Q: The target is a Streptomyces type II toxin-antitoxin toxin of the RelE/ParE family: MTLTPHFTPAARHHLGSLPRPSAMRVLAALTAVAEDPSAPHPDTVNIGTTPGLFRLRVEGQRLACLVRGGELLVLAARAADRR

The starting binder is an antibody Fv: VH: QVQLVQSGAEVKKPGASVKVSCKASGYTFTGYSIHWVRQAPGQGLEWMGYIMPSKGETKYNEKFKGKATMTSDTSASTAYMELSSLRSDDTAVYYCARAEEIFFTEFEYWGQGTTVTVSS VL: DIVMTQSPSTLSASVGDRVTITCKASQSIRNVLAWYQQKPGKAPKLLISDSSFLESGVPSRFSGSGSGTEFTLTISSLQPDDFATYFCQQVYNNIATFGQGTKLEIK

A model of the two together, with the target as the first chain:
Amino acid sequence: MTLTPHFTPAARHHLGSLPRPSAMRVLAALTAVAEDPSAPHPDTVNIGTTPGLFRLRVEGQRLACLVRGGELLVLAARAADRR
Amino acid sequence: QVQLVQSGAEVKKPGASVKVSCKASGYTFTGYSIHWVRQAPGQGLEWMGYIMPSKGETKYNEKFKGKATMTSDTSASTAYMELSSLRSDDTAVYYCARAEEIFFTEFEYWGQGTTVTVSS
Amino acid sequence: DIVMTQSPSTLSASVGDRVTITCKASQSIRNVLAWYQQKPGKAPKLLISDSSFLESGVPSRFSGSGSGTEFTLTISSLQPDDFATYFCQQVYNNIATFGQGTKLEIK
Repeated sequence: MTLTPHFTPAARHHLGSLPRPSAMRVLAALTAVAEDPSAPHPDTVNIGTTPGLFRLRVEGQRLACLVRGGELLVLAARAADRR
Repeated sequence: QVQLVQSGAEVKKPGASVKVSCKASGYTFTGYSIHWVRQAPGQGLEWMGYIMPSKGETKYNEKFKGKATMTSDTSASTAYMELSSLRSDDTAVYYCARAEEIFFTEFEYWGQGTTVTVSS
Repeated sequence: DIVMTQSPSTLSASVGDRVTITCKASQSIRNVLAWYQQKPGKAPKLLISDSSFLESGVPSRFSGSGSGTEFTLTISSLQPDDFATYFCQQVYNNIATFGQGTKLEIK
């Protein structure tokens, strides 16, 4: 069953600030995870003990994501440059 | 740009206390945690605990509860670690390192280390 | 508590060798694993985050792999600058745990 990504306002604003080609590659990576969230995805890292919470690294960004209730929620994003 | 600068080397007698400082610059101090790591001569890295300056929240490795006290001063962008009742086996280099709980959990930025020598 | 066990403790190798250092976690840490290099008198330097992600400025001869409980750091062709001590690290709920370290020495 394929999930559809949903974005918080903060995540939407962050992704909107990226160059369009980068934003599209981020969306493609999220779509790939959403198509099979239980499969191993090499660019994802589960975070802590919260079920379904993971970090996705793509296009120089780190995204905090949550699979819950049949949805893939993109909670926030940060540039991966450590700033 | 991100920089952690620690206080200088200390020589102490057994039973004394020492307070090591870690001054942060180049980022929003309250947005990250400061971890403390010990390295005794010729030994590996040993995690001591952290402080989250935004809330003053701390967590200690059980081994160092009662030995170490971690504090911060947000107006000075500085974290502190005090070691009490020093013994010769407290002789070590003490590092501070920056981390964040979700996005940047690894320690990319470290202080230069502070050597504490406890001589009998 | 999660225990990180590195092997070997000491590794002797020659320039040009391919070397592999192993880190084992006592329970699954998924991919939340970092590798550090430390030279005498210096703070550790982050090499790899998230098990396999090479940090900026780190030579491409370094690579990491693994997930769950077993992880490796590989140096494909050892250079003189690579003789150092290597540590793995995991962070879980803001608690960090280091492996015991692997000292990489010139043969």

How does it sit?

A: All structures and binding outcomes here are computed, not measured. Numbering is sequential along each chain; binder residues are marked heavy or light, and the rest are the target's.

Heavy Phe103, in CDR-H3, lies across the strands carrying Arg62 to Ala64 and Ala76 to Arg78. Acidic residues from both chains pair with target arginines, while CDR-L1 rests against Val45.

Q: Take light S52D/F53I/N93D. Light Ser52 has no steady contact, light Phe53 leans on Arg57, and light Asn93 grazes Gly48. True or false: this mutant would favor binding.

A: True, as predicted, and it becomes the parent sequence. The pose shifts, light Asp52 forms a salt bridge with Arg57, and light Ile53 meets Arg57, Ala80 and Asp81. Light Asp93 has no stable partner. Added negative charge plausibly suits this arginine-rich face, though no replacement is isolated.

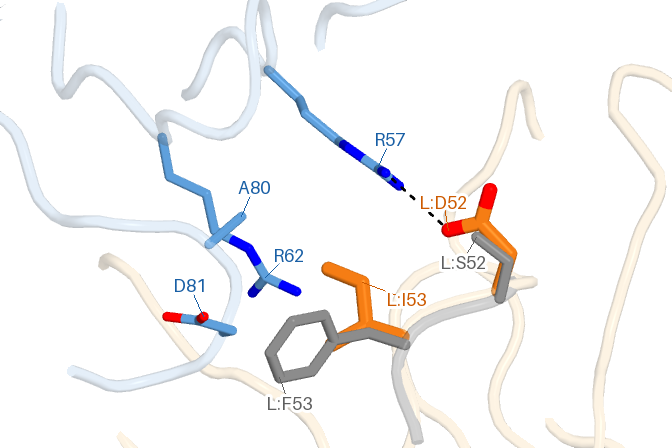
Light S52D/F53I near Arg57, Ala80 and Asp81, with the old binder overlaid on the new pose, old side chains gray, new ones orange and target residues blue. Each close-up shows one of several predicted models, with close polar atoms joined by dashes; the text counts only contacts that most of the models share.

Q: Light Arg30 in CDR-L1 now hydrogen-bonds to His41 and Thr44. What does R30K do to the strength of the complex?

A: It is predicted to strengthen it, and is carried forward. Lysine makes the same hydrogen bonds, so the contacts don't explain the gain.

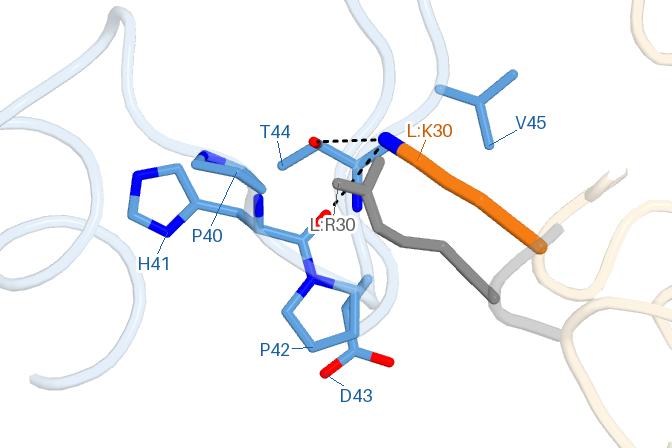
Light R30K beside the target stretch from Pro40 to Val45.

Q: Heavy Glu106 pairs with Arg62 and Arg82, while light Asn31 brushes Val45 and Arg57. What would you expect from heavy E106D/light N31E?

A: Expect much weaker binding. Light Glu31 pairs with Arg55, but the pose shifts, heavy Asp106 has no steady partner, and CDR-H3 loses backbone hydrogen bonds to Arg55 and Arg62. Aspartate may be too short, though either replacement could be responsible.

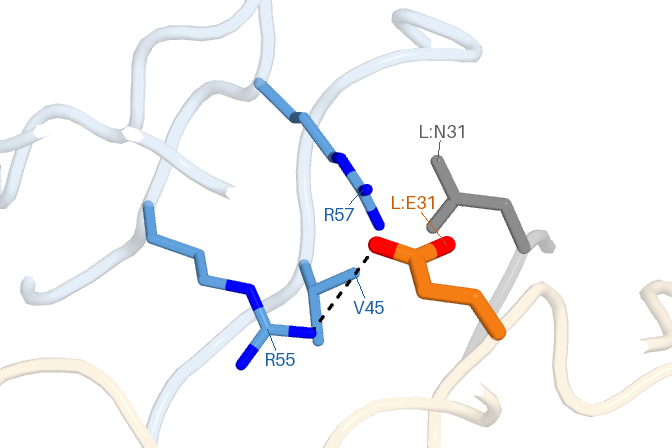
Light N31E with Val45, Arg55 and Arg57.

Q: Does heavy E106Y alone, replacing that same arginine-bound glutamate, reduce binding?

A: Yes, predicted binding falls. Tyrosine only skims Arg55 and Arg62, and the same backbone bonds disappear. The glutamate's charge probably helps anchor CDR-H3.

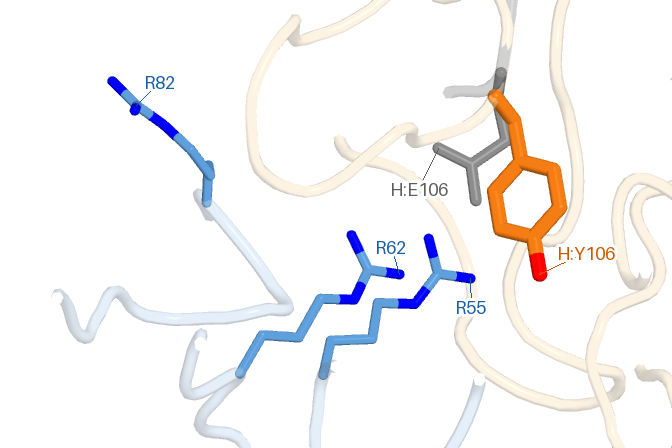
Heavy E106Y with Arg55, Arg62 and Arg82.

Q: Light Val32 sits against Val45. Is V32L tolerated without loss of affinity?

A: No, predicted affinity drops sharply, and no reliable pose emerges. This spot may need valine's particular size and shape.

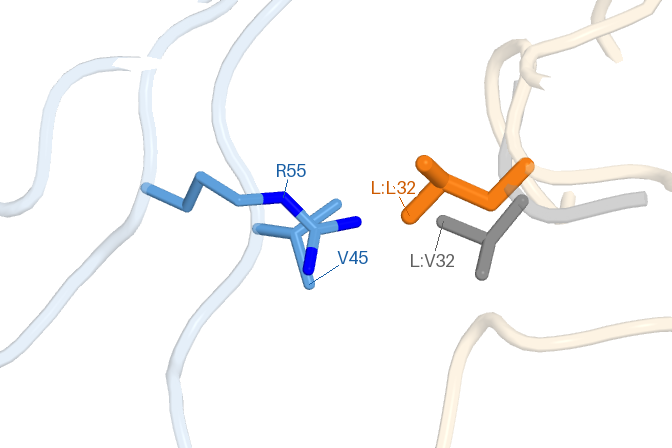
Light V32L with Val45 and Arg55.

Q: Heavy Glu106 and heavy Glu108 both pair with Arg82, and light Lys30 bonds to His41 and Thr44. True or false: heavy E106W/E108Y with light K30L would favor binding.

A: False; it is predicted to disfavor binding strongly, and the binder cannot be placed with confidence. Removing three charged contacts together is a likely cause.

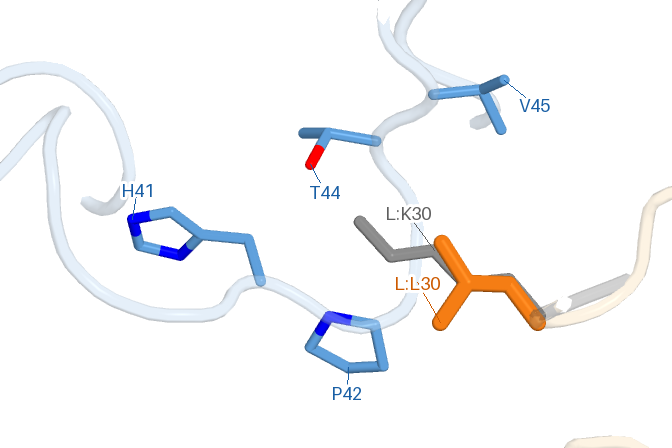
Light K30L overlaid on the earlier pose, near His41 and Thr44.

Q: Heavy Ser54 in CDR-H2 has no steady contact, and light Asn31 just reaches Val45 and Arg57. What does heavy S54G/light N31W do to the complex?

A: It strengthens the modelled complex, and both replacements join the parent sequence. Light Trp31 hydrogen-bonds to the Pro42 backbone and spreads over Asp43, Val45 and Arg57, although light Lys30 and light Asp50 give up some polar contacts. Heavy Gly54 has no partner, so the broad indole ring is the likelier contributor, but the two are not separated.

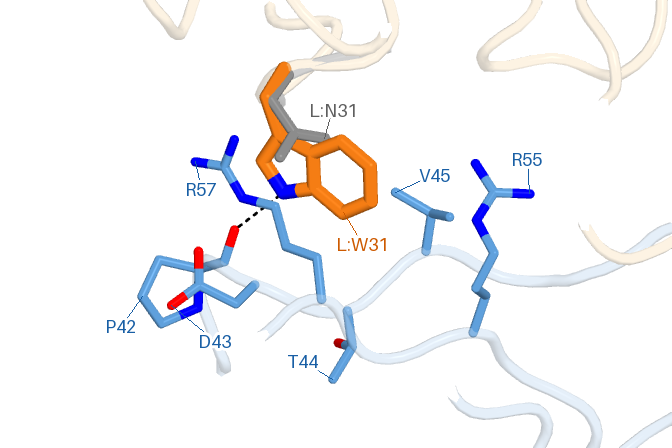
Light N31W with Pro42, Asp43, Val45 and Arg57.

Q: Light Asn94 in CDR-L3 touches Gly48 and hydrogen-bonds to its backbone. What would you expect from N94L?

A: Expect far weaker binding. Leucine meets Ile47 in a shifted pose, and CDR-H3 loses its backbone bonds to Arg55 and Arg62. Leucine's side chain cannot hydrogen-bond, which suggests the amide helps set the binder's position.

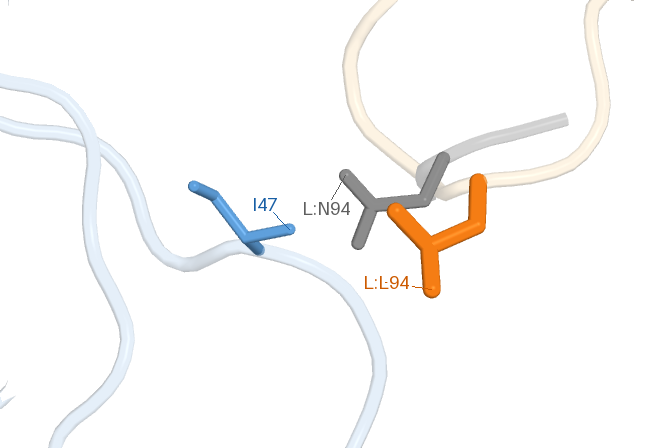
Light N94L near Ile47, with the old binder overlaid on the new pose.

Q: Heavy Ile102 contacts Ile47 and Arg55, heavy Phe104 lies among Arg62, Arg78, Ala80, Arg82 and Arg83, and light Lys30 bonds to the His41 and Thr44 backbone. Does heavy I102H/F104E with light K30G reduce binding?

A: Yes, the predicted loss is large. The pose shifts, taking heavy His102 to Leu75 and Ala76, while heavy Glu104 and light Gly30 hardly reach the target. Lost nonpolar packing may contribute, but the blame cannot be divided.

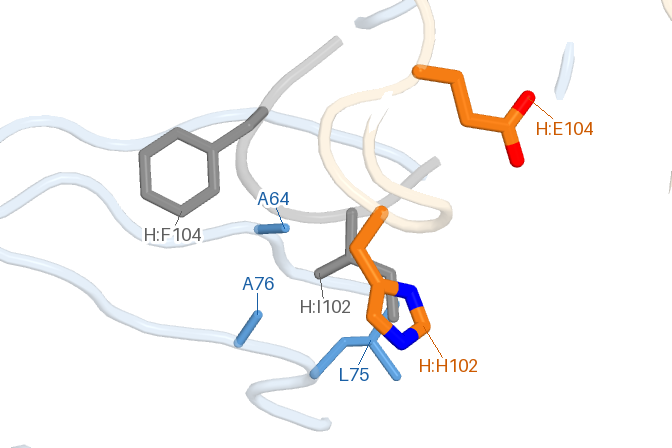
Heavy I102H/F104E near Ala64, Leu75 and Ala76, with the old binder overlaid on the new pose.

Q: Heavy Phe103 covers the strands, heavy Phe104 lies among those arginines, and light Ser49, a framework residue, hydrogen-bonds to Arg62. Is heavy F103P/F104I with light S49L tolerated?

A: No, much of the computed affinity is lost. Light Leu49 rests on Arg62 and Ala80 in a shifted pose, but neither new heavy residue holds a contact. The two rings probably form the core of the interface, and proline may also distort the loop.

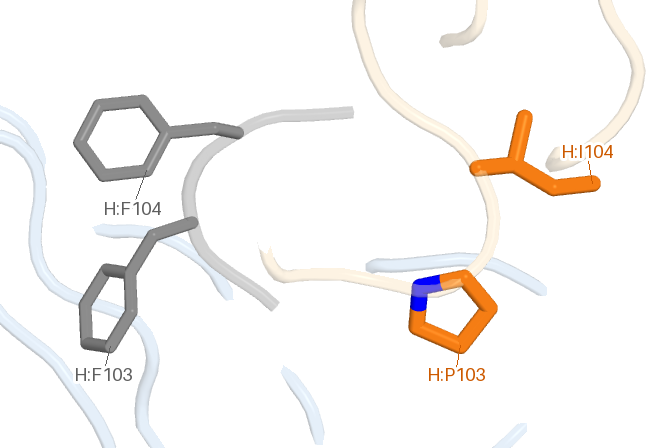
Heavy F103P/F104I, with the old binder overlaid on the new pose.

Q: Light Val32 touches Val45, and light Asp50 in CDR-L2 pairs with Arg62. True or false: relative to the parent sequence, V32G/D50P would favor binding.

A: False; predicted binding is far poorer, with no dependable pose. Glycine removes a packing side chain and proline removes a charge, and either could unsettle its loop.

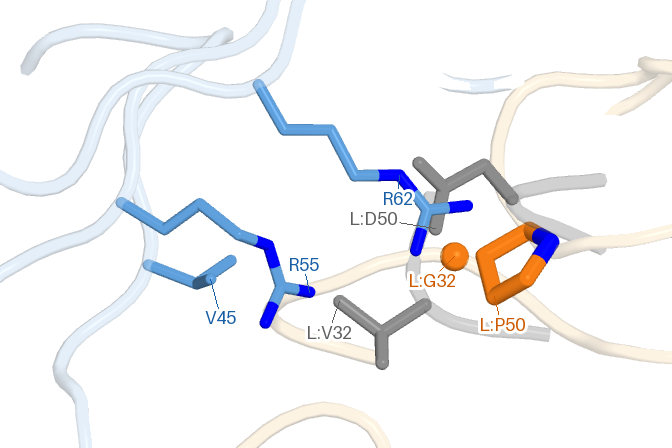
Light V32G/D50P overlaid on the earlier pose, near Val45, Arg55 and Arg62.

Q: Light W31M/D50T replaces the ring over Val45 and that same partner of Arg62. What does it do to the complex?

A: It greatly weakens the modelled complex. The binder adopts a different pose, with light Met31 against Leu66 and Arg68 and light Thr50 grazing Leu75. The ring, the acid or both seem to hold it at the original site.

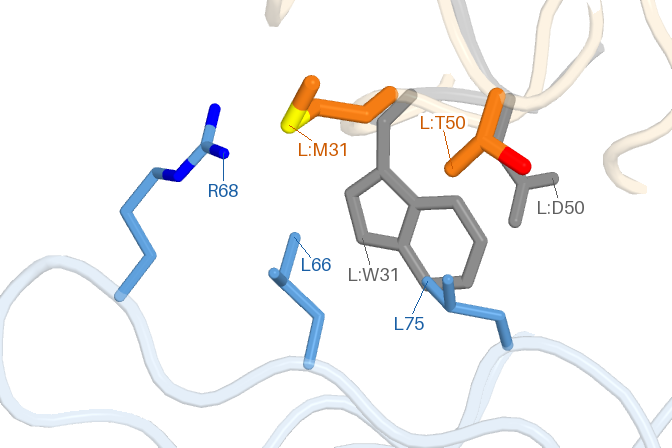
Light W31M/D50T near Leu66, Arg68 and Leu75, with the old binder overlaid on the new pose.

Q: Heavy Glu106 now bridges Arg62 and Arg83, sharing Arg62 with light Asp50. What would you expect from heavy E106W/light D50E?

A: Expect much weaker binding. The pose is too uncertain to read. The loss fits a need for glutamate at heavy 106, though the longer acid at light 50 could also hurt.

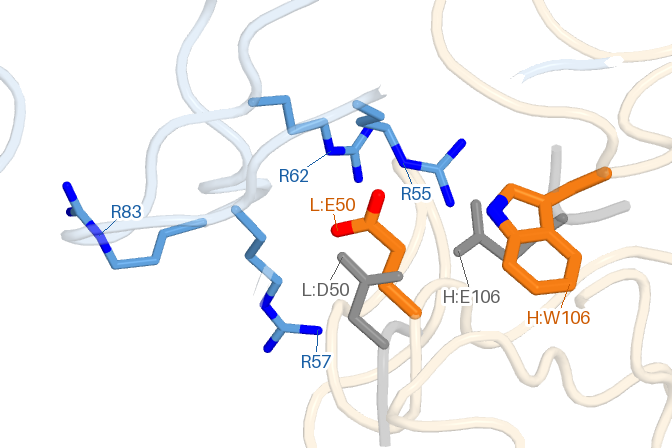
Heavy E106W/light D50E with Arg55, Arg57, Arg62 and Arg83.

Q: Heavy Glu101 brushes Ile47 and Gly48, and heavy Glu106 holds its two arginines. Does E101D/E106D reduce binding?

A: Yes, greatly in the prediction, despite the unchanged charge. Heavy Asp101 pairs with Arg78, but heavy Asp106 keeps only Arg62, and the loop's backbone bonds to Arg55 and Arg62 go. Reach appears to matter as well as charge.

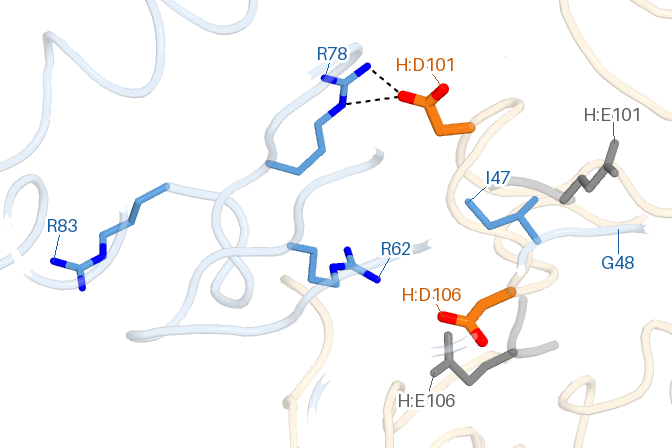
Heavy E101D/E106D with Ile47, Gly48, Arg62, Arg78 and Arg83.

Q: Heavy F104T with light V32F/S49E changes the ring among the arginines, the valine against Val45 and the serine bonded to Arg62. Is that mutant tolerated?

A: No, computed affinity falls steeply, and there is no trustworthy pose. Lost aromatic packing or crowding by the larger light-chain residues could explain it.

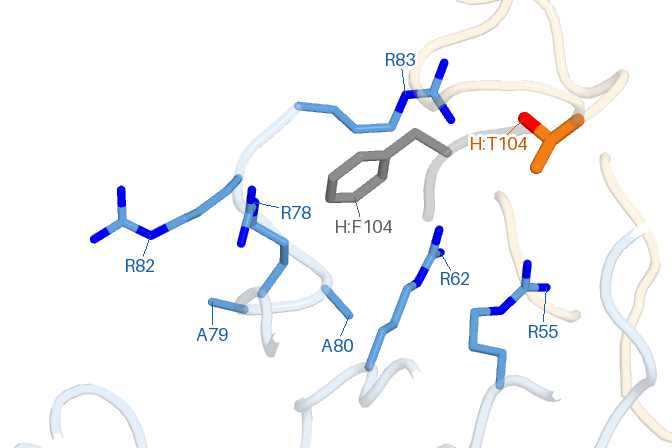
Heavy F104T overlaid on the earlier pose, near Arg62, Arg78, Arg82 and Arg83.

Q: Heavy Phe104 lies against Ala80 and the surrounding arginines. True or false: F104D alone would favor binding.

A: False; it is predicted to disfavor binding heavily. Aspartate forms salt bridges with Arg55, Arg62, Arg78 and Arg82, yet heavy Glu106 loses Arg62 and heavy Ile102 leaves Ile47. Arginines also offer flat faces and aliphatic stems, which here seem better served by a ring.

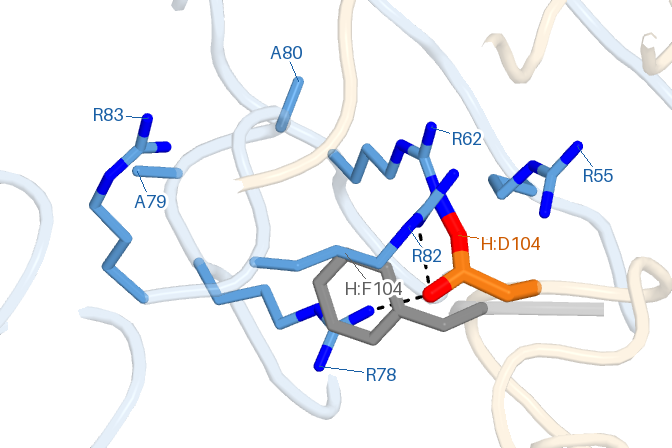
Heavy F104D among Arg55, Arg62, Arg78 and Arg82.

Q: Light Ser49 hydrogen-bonds to Arg62. What does S49D do to the strength of the complex?

A: It is predicted to weaken it severely. Aspartate gains a salt bridge to Arg62, but the pose shifts and CDR-H3 loses its backbone bonds to Arg55 and Arg62. Another acid here may disturb how that loop meets Arg62.

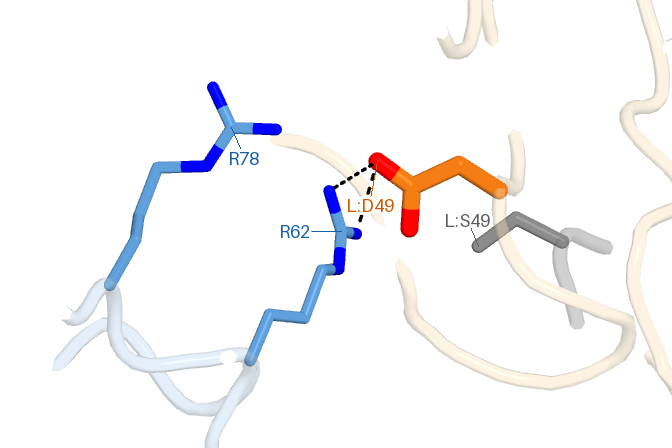
Light S49D with Arg62 and Arg78.

Q: Which design comes out best overall?

A: The one carrying heavy S54G and light R30K/N31W/S52D/F53I/N93D: VH: QVQLVQSGAEVKKPGASVKVSCKASGYTFTGYSIHWVRQAPGQGLEWMGYIMPGKGETKYNEKFKGKATMTSDTSASTAYMELSSLRSDDTAVYYCARAEEIFFTEFEYWGQGTTVTVSS VL: DIVMTQSPSTLSASVGDRVTITCKASQSIKWVLAWYQQKPGKAPKLLISDSDILESGVPSRFSGSGSGTEFTLTISSLQPDDFATYFCQQVYDNIATFGQGTKLEIK

Its predicted binding is far better than the starting design's, and its interface is modelled with moderate confidence.

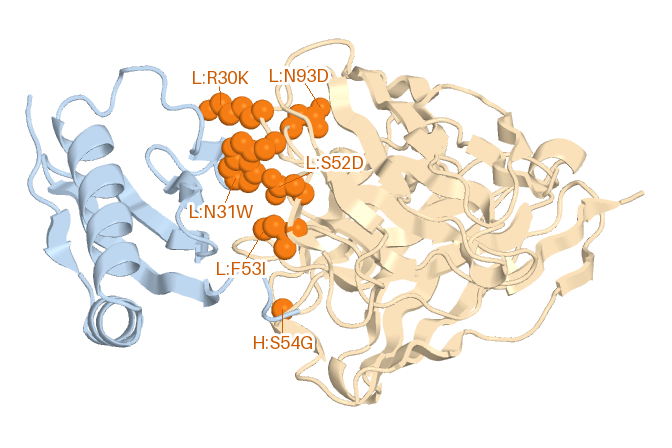
The whole final complex, with the target pale blue, the binder pale orange and side chains that differ from the start as orange spheres.

Q: What does this target want from a binder?

A: The predictions favor a nonpolar CDR-H3 core, with heavy Ile102 against Ile47, heavy Phe103 across the strands and heavy Phe104 among the arginines. Around it they favor acids that reach Arg62 and Arg83, above all glutamate at heavy 106. Heavy Glu108, light Asp50 and light Glu55 also form salt bridges, though no mutant isolates their value.

On the light chain, they favor lysine over arginine at 30, probably a broad aromatic at 31, valine at 32, a small neutral hydrogen-bonding residue at 49 and an amide at 94.

They disfavor shortening or neutralizing heavy Glu106, enlarging light Val32, and putting an acid at heavy 104 or light 49. Even on this positive surface, a new salt bridge is a poor trade when it costs the packing and backbone hydrogen bonds of CDR-H3.